Substitutions in a nanobody against Vibrio acylphosphatase

Target, acylphosphatase from Vibrio: MAFCNRLFIVSGLVQGVGFRYQTAHQGLLMGLTGYAKNLNNGDVEVLACGDENQVAEFATWLKKGPKSAFVERLEEVPTEKQATRDFVIL

Starting nanobody binder (both chains numbered sequentially): QVQLVESGGGSVQAGGSLRLSCAASGYTSSNVIYGWFRQAPGKEREGVAALRSTTGTTYYADSVKGRFTVSLDNAKNTVYLQMNSLKPEDTALYYCAAEVFKTDSSGTTTANAYWGQGTQVTVSA

Predicted starting complex, target first:
């Protein structure tokens, strides 16, 4: 069981549609910590921290996203960020 | 001031067709993602179809693939949703949305989202 921190950039119709709330909810249901943050360019930055297998499953969920949003692209970027307690909306 | 105005809703029998229109105004950028969303009473709002104006790329919810078509008339700044083979479960309030992207002279891109007031679609068995 390996711990990892992975950072994703989610593009599409993903702001103002409940995406961050649903993403944070999904992260918590999967036992992950992290955040979902609106970026000024319309993207949402998502940090997911926890069990490697759960983070991988969470990334698969992000590619589709909640029904209320249209995810166009999911990009992973290198990160040294971590979160240990919560999955927050920024 | 940005405005999105939906029209074309109404009542139709199952198997019928409707075409929704969304007239967009009040912005100058050509880089826009248009979306159609719907919400039935007591249910969460869901995405139906979307179109990226710069590439023409379209996206559809699985429940509407093959039946609905989203399109854009750039000259009229109007996005359409052609709805064929309508089913009672398509009954909902349909909203148009636009995510408008602007890039400033420094190369920084920002985006804003706008929503229409919605148009009702009712499909009877």
């Amino acid at each position: 069981m390996a711990f990892c921190n992975r950072l994703f950039i989610v593009s599409g119709l993903v702001q103002g549609v409940g995406f961050r709330y649903q993403t944070a909810h999904q992260g918590l249901l999967m036992g992950l910590t992290g955040y979902a943050k609106n970026l000024n360019n319309g993207d949402v930055e998502v940090l997911a921290c926890g069990d490697e297998n759960q983070v991988a499953e969470f990334a698969t969920w992000l590619k589709k996203g909640p029904k209320s949003a249209f995810v166009e692209r999911l990009e992973e970027v290198p990160t040294e960020k971590q979160a240990t307690r919560d999955f927050v909306i920024l | 001031q940005v405005q999105l105005v939906e029209s074309g809703g109404g009542s139709v029998q199952a198997g019928g067709s409707l075409r929704l229109s969304c007239a967009a105004s009040g912005y100058t950028s050509s880089n826009v993602i248009y979306g159609w969303f719907r919400q039935a009473p007591g249910k969460e709002r869901e995405g139906v179809a979307a179109l990226r104006s710069t590439t023409g790329t379209t996206y559809y919810a699985d429940s509407v693939k093959g039946r609905f078509t989203v399109s854009l008339d750039n000259a009229k700044n109007t996005v359409y949703l052609q709805m064929n083979s309508l089913k009672p479960e398509d009954t909902a309030l349909y909203y148009c949305a636009a995510e408008v992207f602007k890039t400033d002279s420094s190369g920084t891109t920002t985006a804003n989202a706008y929503w229409g007031q919605g148009t009702q679609v009712t499909v009877s068995a």

All structures here are computed rather than measured, as is every judgement that a change strengthens, weakens or maintains binding.

How does p.Ser106Gly, in the binder's CDR3, alter recognition of the target? Predicted recognition improves, and this variant becomes the baseline. Neither serine nor glycine makes steady contact, but the binder's framework Arg45 gains a hydrogen bond to the backbone of target Gly16. Glycine's flexibility may help indirectly.

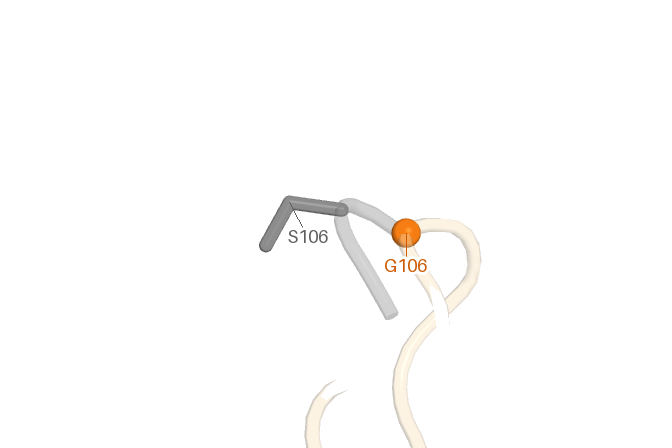
The p.Ser106Gly site, with the old side chain gray and the new orange; target residues, blue in close-ups, are too distant to draw here. Throughout, dashed lines are the polar contacts of just the one model drawn; the text follows the consensus of the predictions, so the two can differ.

What is the net effect on binding of p.Arg52Asp, in CDR2? A large loss is predicted, so the baseline stands. Arginine forms a salt bridge with Glu72, on a target strand, while the variant cannot be placed reliably. Losing arginine's pairing is the likely cause, and aspartate would also bring like charges together.

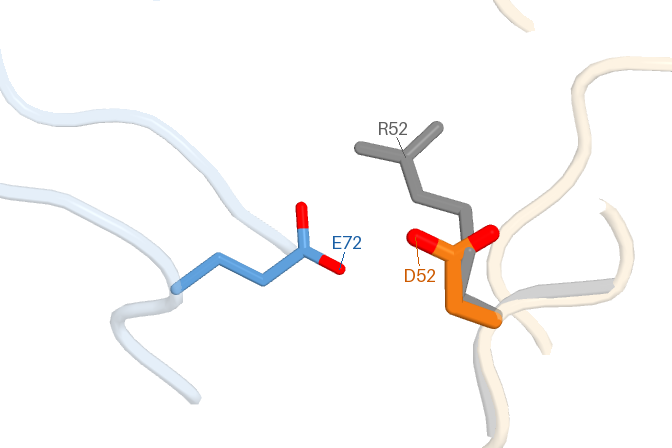
The p.Arg52Asp variant laid onto the earlier pose, with target Glu72.

Does p.Thr57Phe, also in CDR2, enhance affinity over the baseline? No, predicted affinity is comparable, and the substitution is not kept. Neither the small polar threonine nor the aromatic ring holds a contact with the target. Binder Ala111 newly rests against target Asn41, without evident benefit.

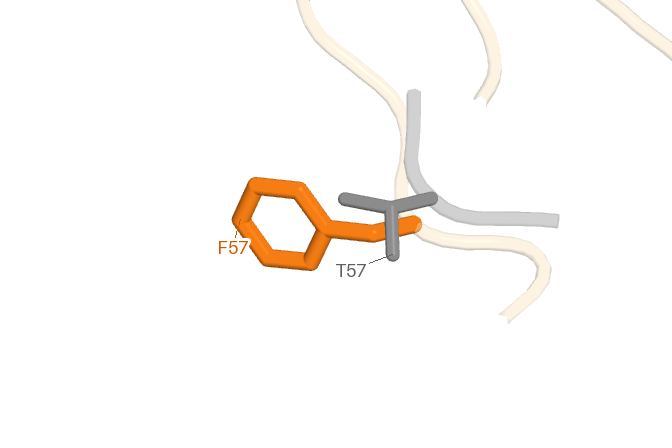
The p.Thr57Phe site, with no target residue near enough to draw.

Is the effect of p.Ile33Glu, in CDR1, positive, negative or null? It is predicted to be strongly negative, and isoleucine stays. Ile33 lies against target Gly12 and Leu13, whereas glutamate leaves the binding arrangement uncertain. This nonpolar stretch of strand probably cannot compensate for burying a charge.

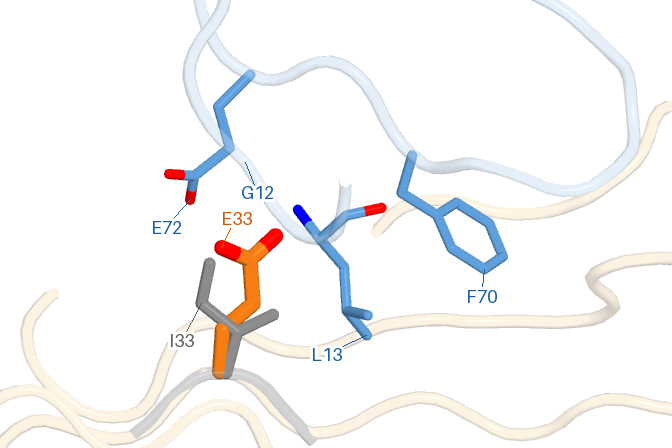
The p.Ile33Glu variant laid onto the earlier pose, with target Gly12, Leu13, Phe70 and Glu72.

How does p.Arg52Leu change recognition? Predicted recognition worsens sharply, leaving the baseline as it is. The salt bridge to target Glu72 gives way to a complex with no dependable geometry. Leucine carries no charge, which suggests that losing arginine's bond is damaging even without repulsion.

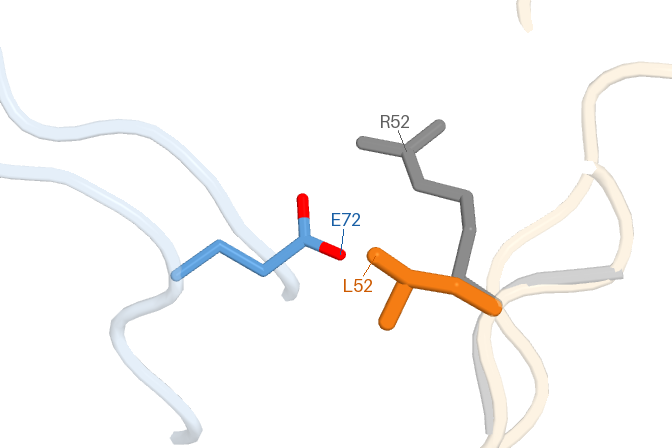
The p.Arg52Leu variant laid onto the earlier pose, with target Glu72.

What is the net effect of p.Asn31Asp, in CDR1? A gain in binding is predicted, and Asp31 joins Gly106 in the baseline. The substitution exchanges an amide for a similarly sized acid. Neither touches the target consistently, so the contacts do not explain the gain.

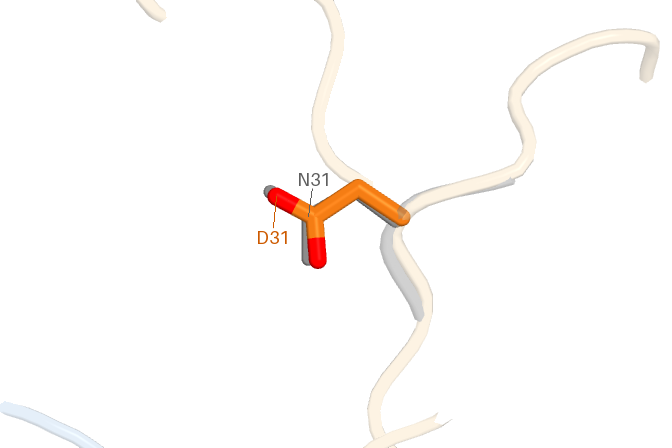
The p.Asn31Asp site, with no target residue within drawing range.

Does p.Thr109Ser, in CDR3, enhance affinity? No, predicted affinity is greatly diminished, and threonine is retained. Thr109 nestles against Asn41 in a target loop, but the serine variant has no trustworthy fit. Serine keeps the hydroxyl and lacks the methyl group, so that small branch may supply packing or steady the binder's loop.

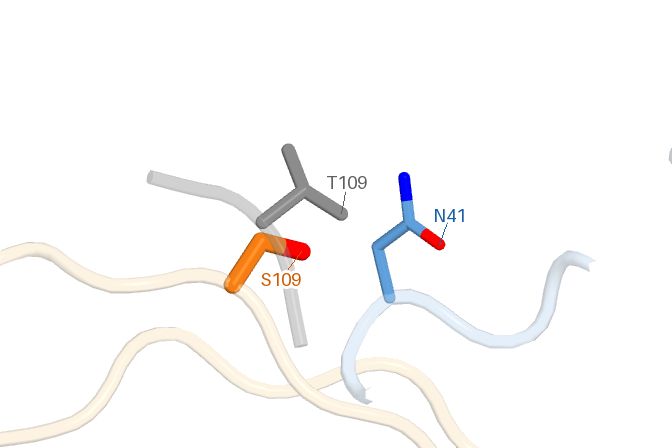
The p.Thr109Ser site, with target Asn41.

Is the effect of p.Tyr34Pro, in CDR1, positive, negative or null? It is strongly negative in the prediction, and the variant is dropped. Tyrosine only grazes target Leu13, yet with proline the complex cannot be modelled convincingly. Proline restricts the backbone and removes its hydrogen-bond donor, perhaps distorting the segment that presents binder Ile33.

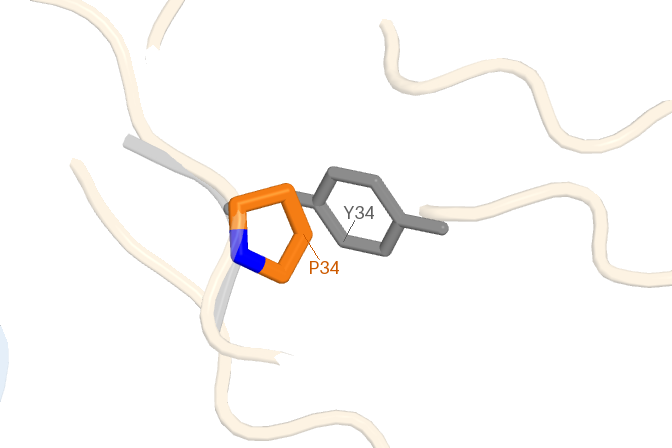
The p.Tyr34Pro site, with no target residue close enough to show.

How does p.Arg52Lys alter recognition? Predicted recognition becomes far worse, so arginine remains. Lysine preserves the positive charge, but no reliable arrangement replaces the one bridged to target Glu72. The pairing probably depends on arginine's longer reach and flat guanidinium group, which can engage both oxygens of a carboxylate.

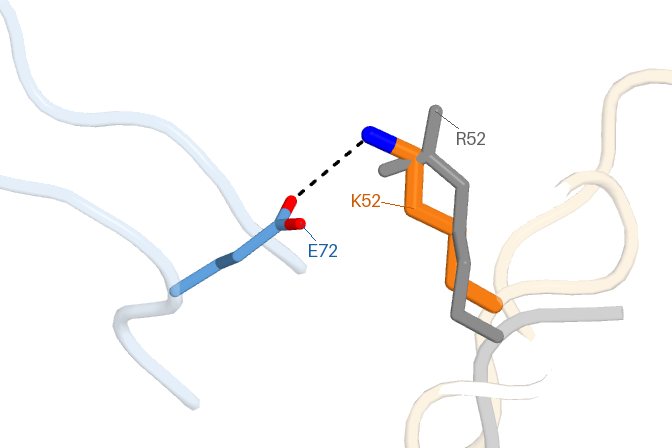
The p.Arg52Lys site, with target Glu72.

What is the net effect of p.Thr57Phe on the baseline that now contains Asp31? A gain in binding is predicted, and Phe57 is carried forward. Again, neither residue makes lasting contact with the target. The contacts leave open whether the difference from the earlier round reflects Asp31 or variation between predictions.

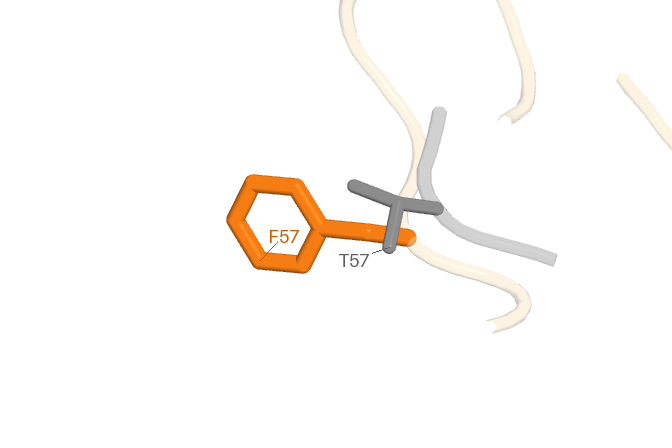
The p.Thr57Phe site in the Asp31 background, with no target residue near enough to draw.

Does p.Ala50Ile, in CDR2, enhance affinity? No, predicted affinity falls steeply, and the baseline holds. Alanine's methyl group sits against target Phe70, while the isoleucine variant finds no convincing placement. Although both are hydrophobic, the branched side chain may fit poorly beside that ring.

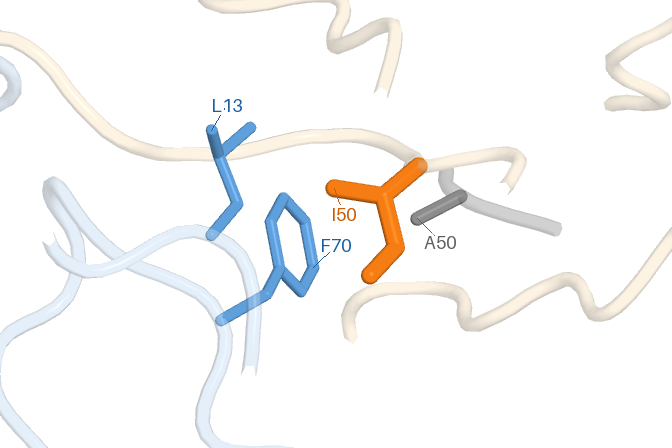
The p.Ala50Ile site, with target Leu13 and Phe70.

Is the effect of p.Ala50Tyr positive, negative or null? The predicted effect is negative, and alanine stays. Where alanine meets only target Phe70, tyrosine also touches Gly12, Leu13 and Glu72, and hydrogen-bonds to Glu72. These additions may come with crowding or interference with the Arg52 salt bridge. Size alone is an incomplete explanation, since tyrosine fares less badly than the smaller isoleucine.

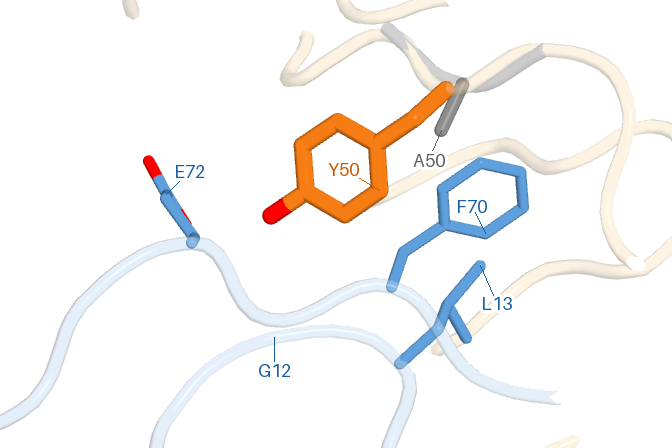
The p.Ala50Tyr site, with target Gly12, Leu13, Phe70 and Glu72.

How does p.Ala111Pro, in CDR3, affect recognition? Predicted recognition deteriorates badly, and the substitution is discarded. Ala111 makes a backbone-to-backbone hydrogen bond with target Asn40 and leans on Asn41, but the proline variant's position is unresolved. Proline's rigid ring and missing amide hydrogen plausibly disrupt this pairing of loops.

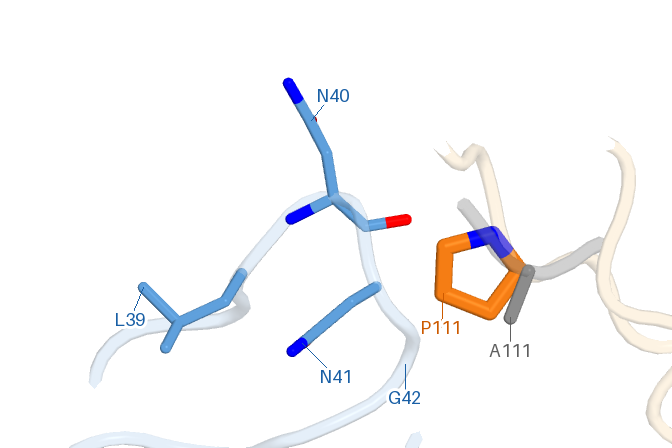
The p.Ala111Pro variant laid onto the earlier pose, with target Leu39, Asn40, Asn41 and Gly42.

What is the net effect of p.Arg52Thr? A heavy loss of binding is predicted, and the baseline is unchanged. Arginine's bridge to target Glu72 is gone, and no credible complex emerges. Threonine can form hydrogen bonds, but is presumably too short, as well as uncharged, to stand in.

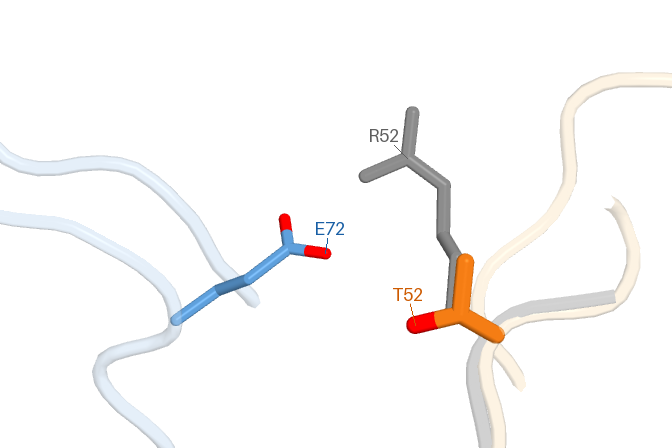
The p.Arg52Thr variant laid onto the earlier pose, with target Glu72.

Does p.Gly35Met, in CDR1, enhance affinity? No, predicted affinity is much lower, so glycine is kept. Gly35 just brushes target Leu13, and methionine leaves the docking in doubt. Glycine's lack of a side chain may provide room that Leu13 needs.

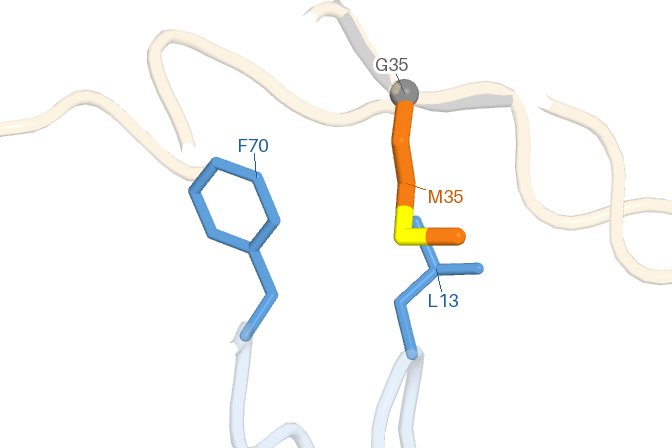
The p.Gly35Met variant laid onto the earlier pose, with target Leu13 and Phe70.

Is the effect of p.Arg52Lys positive, negative or null now that the baseline includes Phe57? The prediction is again strongly negative, and Arg52 stays. Arginine pairs with target Glu72, whereas lysine yields no secure placement. The repeat supports the inference that charge alone is insufficient.

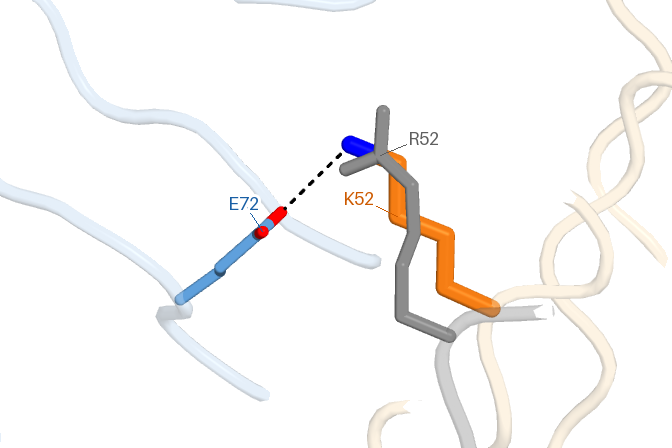
The p.Arg52Lys site in the Phe57 background, with target Glu72.

How does p.Glu99Arg, in CDR3, alter recognition? Predicted recognition is far poorer, and glutamate is retained. Glu99 lies against target Leu13, while arginine touches target Gly42 instead. Giving up the Leu13 contact may be costly, though the greater length and reversed charge could also matter.

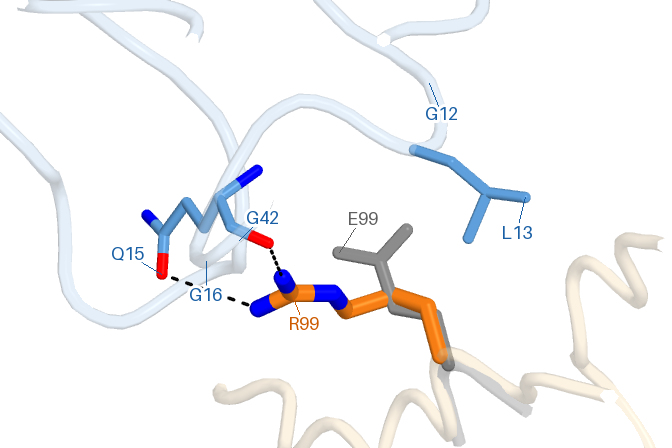
The p.Glu99Arg site, with target Gly12, Leu13, Gln15, Gly16 and Gly42.

What is the net effect of p.Ala113Leu, in CDR3? A gain in binding is predicted, and the variant becomes the baseline. Alanine has no steady contact, but leucine reaches target Leu13 and Gly16. The added nonpolar packing appears to outweigh the loss of binder Ala111's contact with target Asn41.

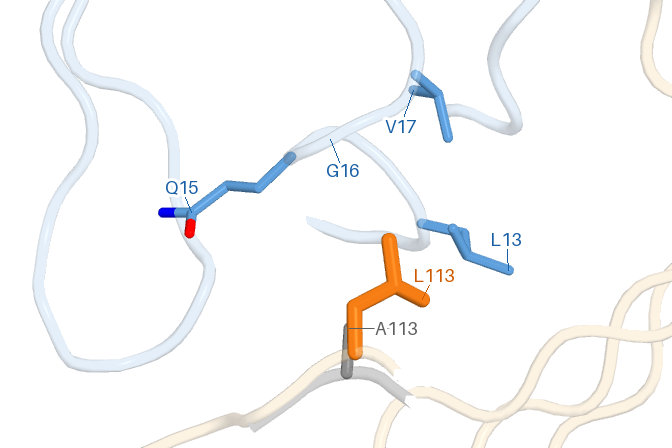
The p.Ala113Leu site, with target Leu13, Gln15, Gly16 and Val17.

The best design combines p.Asn31Asp, p.Thr57Phe, p.Ser106Gly and p.Ala113Leu. It is predicted to bind far better than the starting nanobody, with a confidently modelled interface.

Its sequence is: QVQLVESGGGSVQAGGSLRLSCAASGYTSSDVIYGWFRQAPGKEREGVAALRSTTGFTYYADSVKGRFTVSLDNAKNTVYLQMNSLKPEDTALYYCAAEVFKTDSGGTTTANLYWGQGTQVTVSA

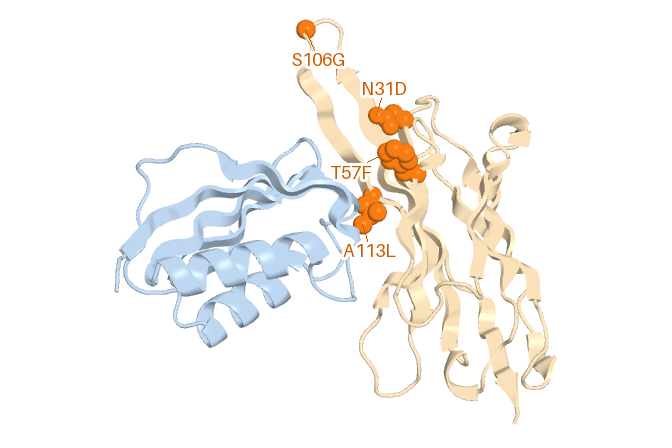
The final complex, with the target pale blue, the binder pale orange and the side chains that differ from the start as orange spheres.

The predictions favor nonpolar cover for the target surface formed by Gly12, Leu13, Gly16, Val17 and Phe70. Binder Ile33 and Leu113 supply this, along with the untested framework residues Phe37 and Trp115. Nearby, the binder does best keeping Gly35 and Ala50 small and retaining Tyr34 and Glu99. Target Glu72 favors arginine at binder position 52 over every alternative tried, with binder Tyr59 lying against both Glu72 and Phe70. The target's Asn40–Asn41 loop favors threonine at 109 and a backbone at 111 that can hydrogen-bond.

Other framework contacts are modelled but untested: binder Glu44 hydrogen-bonds to target Gln22, binder Asp62 forms a salt bridge with target Lys64, and binder Glu46 and Gly47 meet target Lys67. Binder Asp31, Phe57 and Gly106 are favored without steady contacts of their own, Phe57 in only one of its two rounds.

The predictions argue against an acid at binder position 33, bulk at 35 or 50, proline at 34 or 111, and arginine at 99. They also disfavor the seemingly conservative lysine at 52 and serine at 109.